Q: What is the target?

A: It is a Eubacteriales protein containing a phosphotransferase system EIIB type 2/3 domain. The site is a short loop with helical residues on either side and a nearby strand.

Q: Here is the target sequence: MARAFKILSACGSGIATSSHVATSIRQGMADRGVNVEVRTCGVNEMSGLIDNVKPTIIVSTTSLESVRNVGDIKVMSGVPLLTGIGKNQFFDEMEGYLKSIS

The starting antibody Fv, numbered sequentially along each chain, is: VH: EVQLVESGGGLVQPGGSLRLSCAASGFTLSKSYMHWVRQAPGKGLEWVASILPLIDLKSYADSVKGRFTISADTSKNTAYLQMNSLRAEDTAVYYCARDDLDLSEPGSGDYGMDYWGQGTLVTVSS VL: DIQMTQSPSSLSASVGDRVTITCRASQSEDDNLAWYQQKPGKAPKLLIYSASTLQSGVPSRFSGSRSGTDFTLTISSLQPEDFATYYCQQRDDSYFTFGQGTKVEIK

The two are predicted to dock like this:
């Protein structure tokens, strides 16, 4: 189906790191047949983007303690996508969650 | 200087429990990938469990899944292996080992187990 | 799970010989393979990671290579201190597998 789940990814620093995490999510979900749209932002932008994007999942490689409106949105660490260790657990968790709410 | 010191080994009856500790110094355990690897007397190396403490990411060999629990206390810079329902085939020297990570670069998890402790012996015998 | 077949299980060689040890993975993998040396009564020591990268402080007579699912550790000129058991180890995501080991004996 054409419906895409919205993923908001917080970067700490470095455009290469942000792009790598976002690309990994797009590819990992494509491989599993889950349609996602991934948007990246800095942590300081995230509160505003949460209200506009209404993401289903937030992925972060940095602290979100400064973000006040995370609420009940599912948060996942992007660290497995940086290290290459535990990528399957990450993708299984994301896939399982998204399918459970669709 | 990086050091790993295992402790908590000993003699235990089948069905019993032991908790192993791996005290780390010279690096921050929270950002390292930590492993337990065992070696039965006269046998080869067998991976047991791993943890990335930063995100509490854990994995286990099939032979120990459901019986062993890996954990870390980052405030004490120490990793642990809780071993329950011990069997004779769990008799081994247990090593902890580190895989150093650099989270500032993509693909930083391929460095191998570069530091190992001295090992602690676990004997499971009636 | 990756199945690792390490060969030979043991070998004897003279000082100065070229020694080759092979690990075969059961399926195609990336370069997440490491080689370790272990001497009796000691913890293993990392020699090679990422299939071919020499760990700092390891003598240049050690090298690693890959051809498909076959990984090779080579000691170009065996020295007396190289008497040990050698293990390959591969990572598949978050799971680790060691080969059964190769005992190298010096004649």
């Amino acid at each position: 189906m054409a419906r895409a789940f919205k993923i908001l990814s917080a970067c700490g620093s470095g455009i290469a790191t942000s792009s790598h995490v976002a690309t990994s999510i797009r590819q990992g979900m494509a491989d599993r047949g889950v349609n996602v749209e991934v948007r990246t932002c800095g942590v300081n932008e995230m509160s505003g983007l949460i209200d506009n994007v209404k993401p289903t999942i937030i992925v972060s490689t940095t602290s979100l303690e400064s973000v006040r409106n995370v609420g009940d949105i599912k948060v996942m660490s992007g660290v497995p996508l940086l290290t290459g260790i535990g990528k399957n657990q990450f993708f299984d968790e994301m896939e399982g969650y998204l399918k459970s709410i669709s | 200087e990086v050091q790993l010191v295992e402790s908590g080994g000993g003699l235990v009856q089948p069905g019993g429990s032991l908790r192993l500790s791996c005290a780390a110094s010279g690096f921050t355990l929270s950002k390292s990938y930590m492993h337990w690897v065992r070696q039965a007397p006269g046998k080869g190396l067998e991976w047991v469990a791993s943890i990335l403490p930063l995100i509490d990411l854990k994995s286990y060999a099939d032979s120990v899944k459901g019986r062993f629990t890996i954990s870390a206390d980052t405030s004490k810079n120490t990793a642990y292996l809780q071993m329950n329902s011990l069997r004779a085939e769990d008799t081994a020297v247990y090593y902890c080992a580190r895989d150093d990570l650099d989270l500032s670069e993509p693909g930083s998890g391929d460095y191998g187990m570069d530091y190992w402790g001295q090992g602690t012996l676990v004997t499971v015998s009636s | 799970d990756i199945q690792m077949t390490q060969s030979p299980s043991s070998l004897s060689a003279s000082v100065g010989d070229r020694v080759t040890i092979t690990c075969r993975a059961s399926q195609s993998e990336d370069d997440n393979l490491a080689w370790y040396q272990q001497k009796p009564g000691k913890a293993p020591k990392l020699l090679i990671y990422s299939a071919s990268t020499l760990q700092s402080g390891v003598p240049s007579r050690f090298s690693g290579s890959r051809s498909g699912t076959d990984f090779t550790l080579t000691i170009s000129s065996l020295q007396p201190e190289d008497f040990a058991t050698y293990y390959c180890q591969q990572r598949d995501d978050s799971y680790f597998t060691f080969g059964q080991g190769t005992k190298v004996e010096i004649k």

What kind of evidence do we have?

A: Every structure and binding outcome here is a prediction, with no measured affinity behind it. The modelled site centers on the target's Gly84-Ile85-Gly86 loop, with Ser77, Val79, Pro80, Leu82 and Thr83 before it and Lys87, Asn88 and Gln89 after. I call antibody residues heavy or light, and the best design so far the current lead.

Q: Before I order heavy p.Leu103Ile with light p.Arg91Ser and p.Ser94Asp, do they hurt binding?

A: No, they are predicted to be essentially neutral, so the start remains the lead. In CDR-H3, heavy Ile103 rests against target Val79, which leucine only grazed. In CDR-L3, light Ser91 loses arginine's hydrogen bond to the target Gly84 backbone and its contact with Ile85. Light Asp94 keeps the bond to target Gln89 and adds contact with Gly86. Gains and losses may cancel.

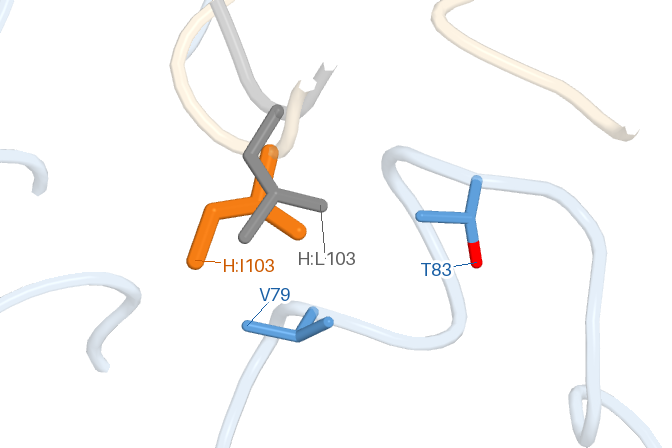
Heavy p.Leu103Ile near target Val79 and Thr83, with the old side chain gray, the new one orange and target residues blue. In every panel, a dashed line is a polar contact in that particular model; some don't hold up in repeat predictions, and the text doesn't count them.

Q: What is your verdict on heavy p.Leu57Val, p.Leu101Phe and p.Gly107Ser?

A: A large predicted hindrance. In the lead, heavy Leu57 in CDR-H2 lies against target Gln89. In CDR-H3, heavy Leu101 meets target Thr83, and heavy Gly107 bonds backbone to backbone with target Leu82. The variant has no reliable placement, so shorter reach, extra bulk and lost glycine flexibility are only possible causes.

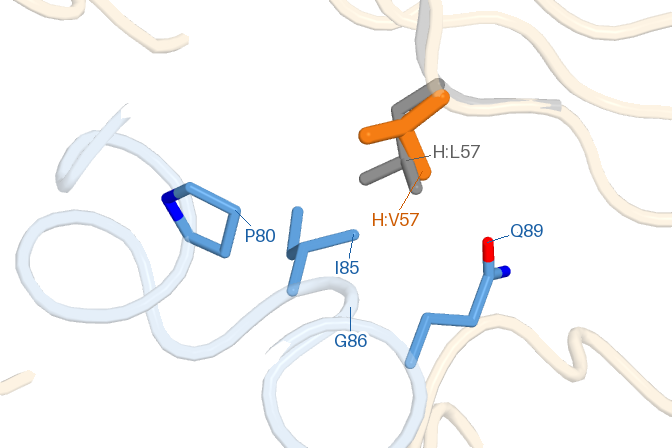
Heavy p.Leu57Val overlaid on the earlier pose, beside target Pro80, Ile85, Gly86 and Gln89.

Q: Are heavy p.Tyr33Asn, p.Leu57Pro and p.Lys58Pro likely to hurt the interaction?

A: Yes, severely, by prediction, and the binding geometry becomes uncertain. Asparagine lacks the ring that heavy Tyr33 in CDR-H1 sets against target Ile85. Consecutive prolines could distort CDR-H2, where the heavy Lys58 backbone bonds to target Gln89.

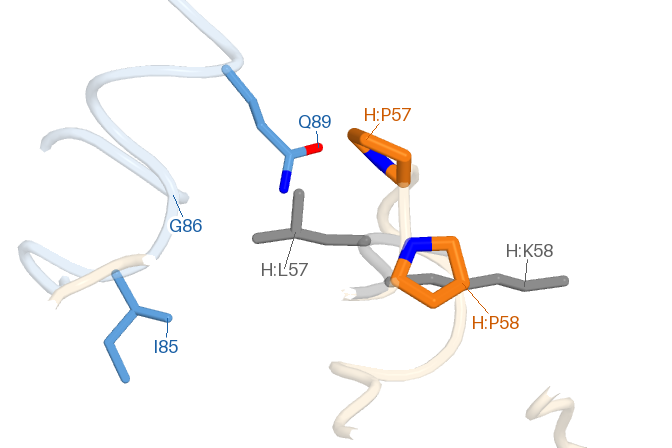
Heavy p.Leu57Pro and p.Lys58Pro overlaid on the earlier pose, near target Ile85, Gly86 and Gln89.

Q: Do heavy p.Tyr33Arg and p.Ile55Gly improve complementarity?

A: No, predicted binding worsens sharply, and no dependable pose emerges. Heavy Ile55 in CDR-H2 covers target Ser77, Val79 and Pro80, a largely nonpolar patch that glycine cannot fill. Arginine would also bring a charge toward the hydrophobic target Ile85.

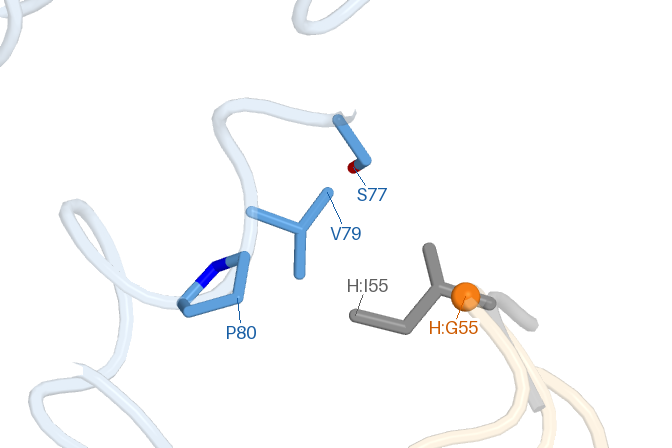
Heavy p.Ile55Gly overlaid on the earlier pose, facing target Ser77, Val79 and Pro80.

Q: Where does a variant with heavy p.Tyr33Phe, p.Leu57Gly and p.Pro106Asn stand against the current lead?

A: Far behind in the predictions, with its position unresolved. Phenylalanine keeps the ring that meets target Ile85 but drops the hydroxyl. Glycine removes the side chain against target Gln89, and asparagine replaces the rigid CDR-H3 proline touching target His20. Their effects cannot be separated.

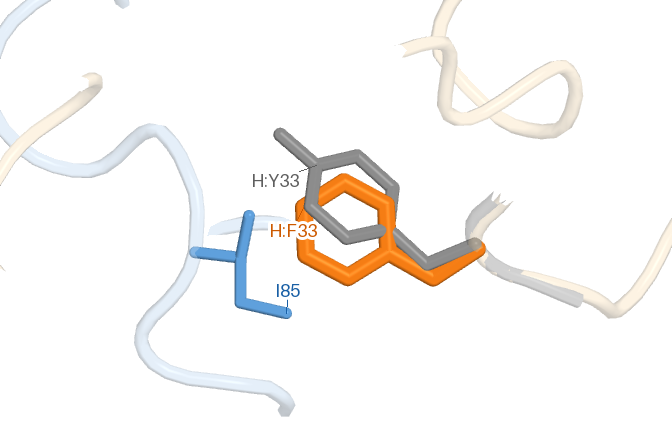
Heavy p.Tyr33Phe overlaid on the earlier pose, next to target Ile85.

Q: Would ordering heavy p.Asp100Leu with p.Leu101Thr cost me binding?

A: No, the computed result is about even, and the lead stays. Heavy position 100 in CDR-H3 makes no lasting target contact either way. Heavy Thr101 touches target Ile85 as well as Thr83, and heavy Tyr33 also reaches Thr83. Light Asp93 in CDR-L3 trades its bond to the target Gly86 backbone for one to that of Gln89.

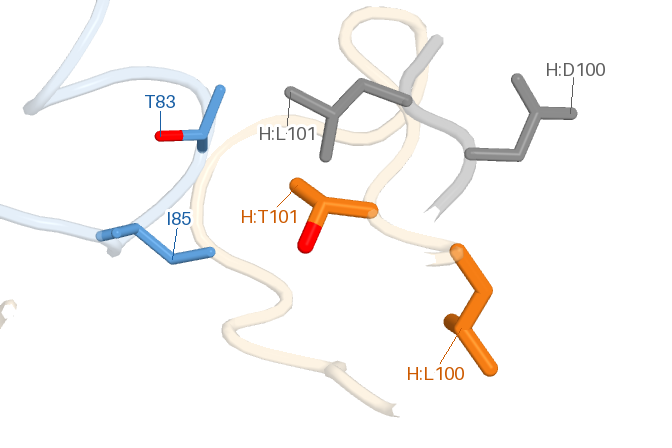
Heavy p.Leu101Thr and p.Asp100Leu, with target Thr83 and Ile85.

Q: Are heavy p.Tyr33Leu, p.Pro106Ala and p.Ser108His a help, a hindrance or neither?

A: A major hindrance, as modelled, leaving no trustworthy complex to inspect. The ring against target Ile85 and the proline against His20 both go. Histidine might also crowd CDR-H3 where heavy Ser108 brushed target Leu82 and Thr83.

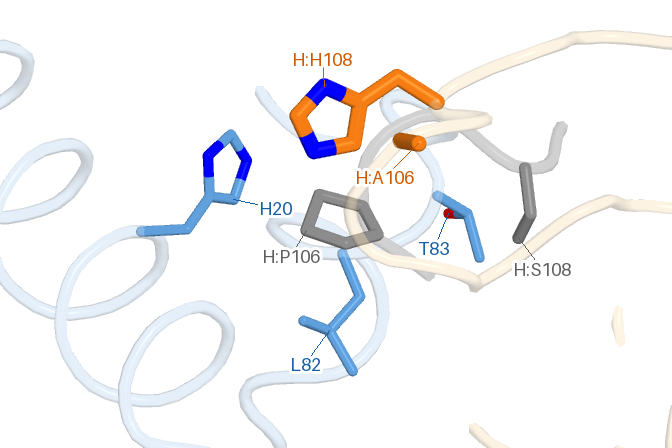
Heavy p.Pro106Ala and p.Ser108His overlaid on the earlier pose, near target His20, Leu82 and Thr83.

Q: Should I expect light p.Arg91Lys, p.Asp93Pro and p.Ser94Arg to harm the interaction?

A: No, predicted binding stays about the same, though in a different pose, and the lead is unchanged. Light Asp93 had bonded to the backbone of target Gly86, Lys87 and Asn88. Light Pro93 instead joins light Lys91 against target Ile85, while the bonds to Gly84 and Gln89 disappear. Nonpolar contact may compensate in this new arrangement.

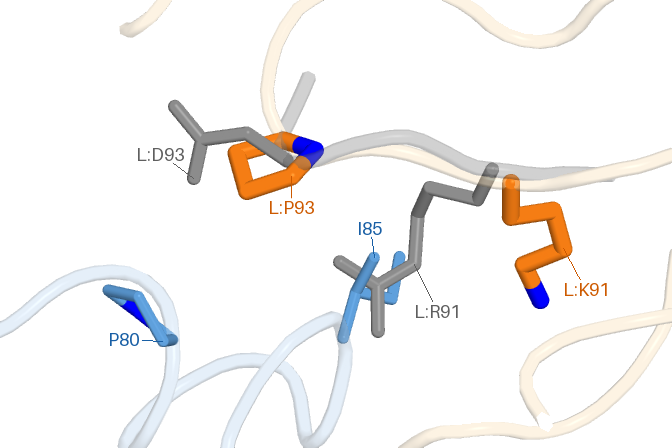
Light p.Asp93Pro and p.Arg91Lys near target Pro80 and Ile85, with the old binder overlaid on the new pose.

Q: Is the fit better with heavy p.Leu103Phe plus light p.Arg91Ile and p.Asp93Ser?

A: No, computed binding is much worse, and the placement is unreliable. Isoleucine cannot make arginine's bond to target Gly84, and serine probably cannot match a carboxylate along the Gly86 to Asn88 backbone. Phenylalanine adds bulk where leucine skimmed the target.

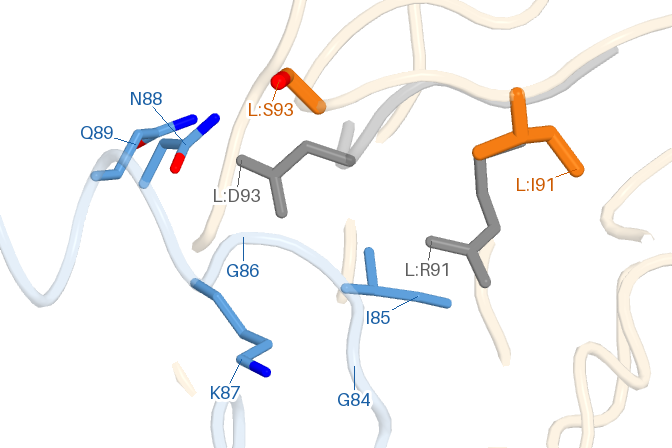
Light p.Asp93Ser and p.Arg91Ile overlaid on the earlier pose, along target Gly84 to Gln89.

Q: Where do heavy p.Asp100Leu and light p.Ser94Asp together stand?

A: Far ahead by prediction, and they become the current lead. Light Asp94 keeps serine's bond to target Gln89 and adds contact with Gly86, while light Asp93 now also presses against target Lys87. Heavy Leu100 makes no persistent contact, so any effect is presumably indirect. Heavy Pro106 leaves target His20, and heavy Gly107 and Gly109 lose their backbone bonds to target Leu82 and Thr83. The contacts hardly explain so large a gain, and both mutations appeared in neutral rounds, so neither earns sole credit.

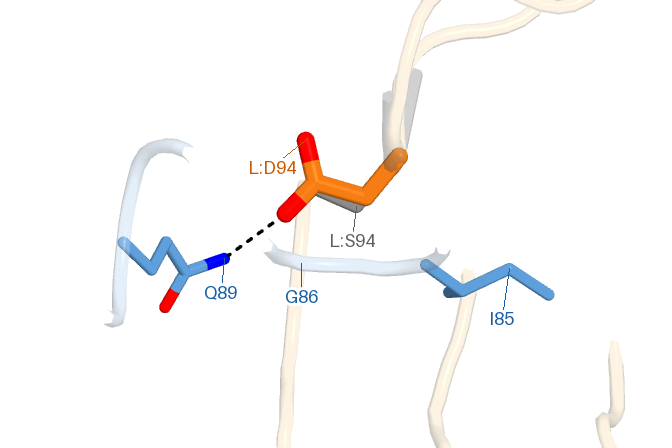
Light p.Ser94Asp beside target Ile85, Gly86 and Gln89.

Q: Before heavy p.Ser59His, p.Leu101Tyr and p.Leu103Ile go on the order sheet, do they hurt?

A: Yes, predicted binding suffers greatly, with no settled pose. Heavy Leu101 now lies against target Ile85, where tyrosine may be too large, as phenylalanine may have been. Heavy Ser59 in CDR-H2 and heavy Leu103 only brush target Gln89 and Thr83, respectively.

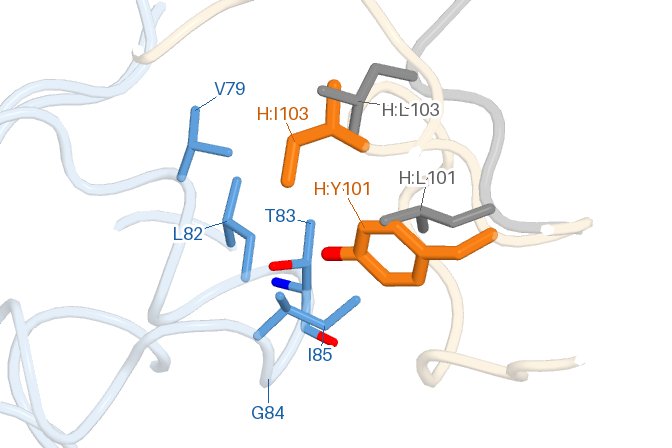
Heavy p.Leu103Ile and p.Leu101Tyr overlaid on the earlier pose, near target Val79 and Leu82 to Ile85.

Q: How do you judge heavy p.Tyr33Val and p.Leu101Asn with light p.Asp93Leu?

A: A strong hindrance in the model, which cannot place the antibody reliably. Both heavy mutations reduce the nonpolar surface available to target Ile85. Leucine's side chain also cannot accept hydrogen bonds from target Gly86, Lys87 and Asn88, as light Asp93 does.

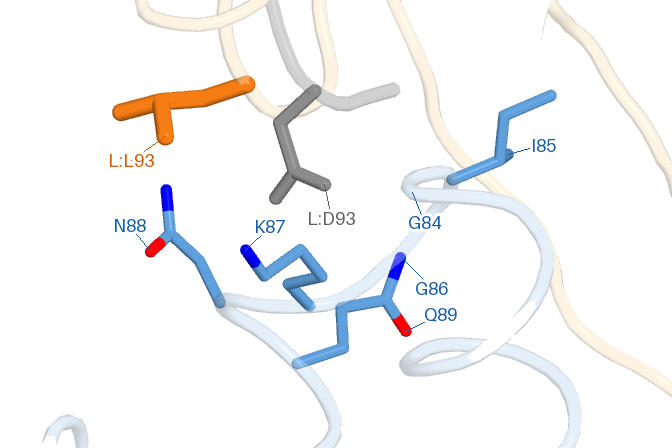
Light p.Asp93Leu overlaid on the earlier pose, along target Gly84 to Gln89.

Q: Is binding likely to suffer with heavy p.Ile55Val, heavy p.Leu57Glu and light p.Asp94Glu?

A: Yes, it is expected to fall steeply, and the pose changes. Heavy Val55 keeps target Val79 but loses Ser77 and Pro80. Heavy Glu57 merely grazes Val79, whereas leucine covered target Ile85, Gly86 and Gln89, suggesting that a charge fits poorly there. The longer light Glu94 loses its hold on target Gly86 and Gln89.

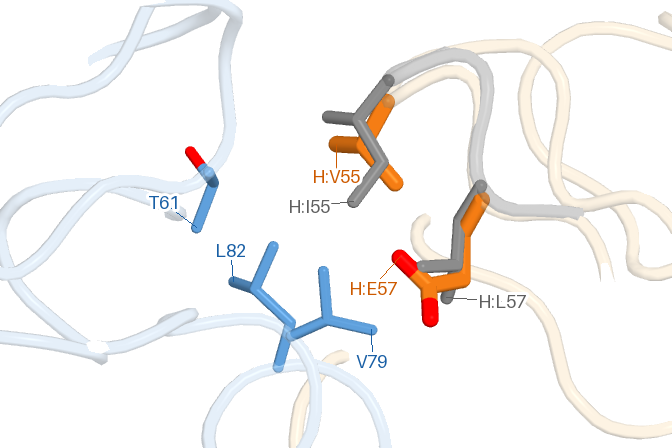
Heavy p.Ile55Val and p.Leu57Glu near target Thr61, Val79 and Leu82, with the old binder overlaid on the new pose.

Q: Do heavy p.Leu101Thr, p.Leu103Ala and p.Asp114Gly improve complementarity?

A: Yes, predicted binding improves, and these CDR-H3 mutations join the current lead. Heavy Thr101 adds target Thr83 to its Ile85 contact. Heavy Tyr33 now rests on Thr83 and hydrogen bonds to it and to the Ile85 backbone, perhaps because smaller neighbors leave room. Heavy Ala103 touches the target only lightly, and heavy position 114 still has no lasting contact. Heavy Ile55 gives up target Val79, and heavy Leu57 gives up Ile85 and Gly86. Threonine was also in a neutral round, so the credit belongs to the set.

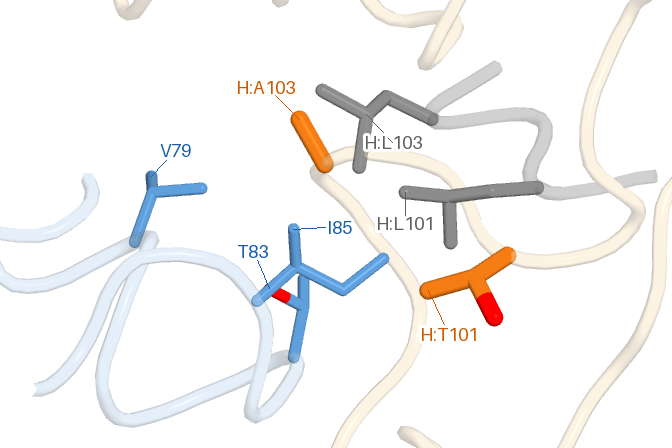
Heavy p.Leu101Thr and p.Leu103Ala, with target Val79, Thr83 and Ile85.

Q: Where do heavy p.Glu105Tyr, heavy p.Ser108Arg and light p.Asp93Gly leave us?

A: Far behind the current lead, as computed, and without a credible pose. Glycine removes the carboxylate that grips target Gly86 to Asn88. In CDR-H3, heavy Glu105 had no stable contact and heavy Ser108 only skimmed target Leu82 and Thr83, so larger replacements might add crowding.

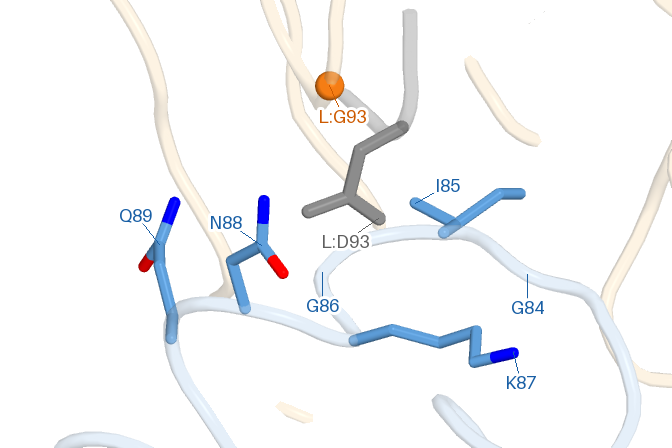
Light p.Asp93Gly beside target Gly84 to Gln89.

Q: Which design is best overall?

A: The one carrying heavy p.Asp100Leu, p.Leu101Thr, p.Leu103Ala and p.Asp114Gly with light p.Ser94Asp. It is predicted to bind far better than the start, with moderate confidence in its interface.

Its sequence is: VH: EVQLVESGGGLVQPGGSLRLSCAASGFTLSKSYMHWVRQAPGKGLEWVASILPLIDLKSYADSVKGRFTISADTSKNTAYLQMNSLRAEDTAVYYCARDLTDASEPGSGDYGMGYWGQGTLVTVSS VL: DIQMTQSPSSLSASVGDRVTITCRASQSEDDNLAWYQQKPGKAPKLLIYSASTLQSGVPSRFSGSRSGTDFTLTISSLQPEDFATYYCQQRDDDYFTFGQGTKVEIK

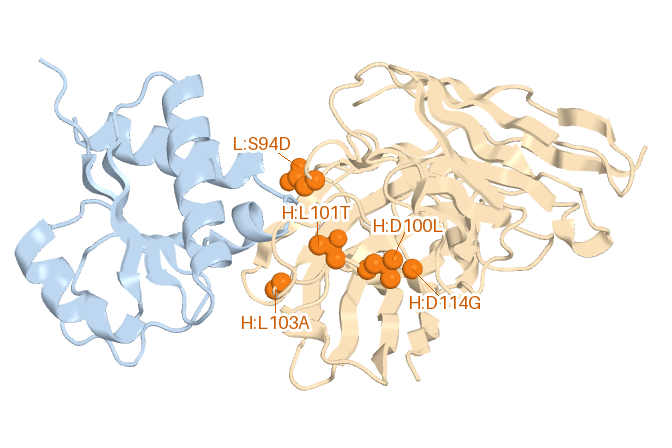
The final complex, with the target pale blue, the binder pale orange and side chains that differ from the start as orange spheres.

Q: What does this target want from a binder?

A: The predictions favor surrounding target Ile85 while hydrogen bonding to the nearby backbone. Heavy Tyr33 offers both a ring and a hydroxyl, with a compact threonine at heavy 101 and light Arg91 also meeting Ile85. Aspartate suits light 93, against target Gly86 to Asn88, and light 94, against Gly86 and Gln89. Hydrophobic heavy Ile55 and Leu57 cover target Pro80 and Gln89. Backbone bonds from heavy Lys58, Gly107 and Gly109 hold target Gln89, Leu82 and Thr83, respectively.

The predictions discourage replacing heavy Tyr33, shrinking heavy 55 or 57, adding charge at heavy 57, and adding bulk at heavy 101 or 108. Replacing light Asp93 holds level only with proline, in another pose. Every round combines mutations, so these preferences remain inferences.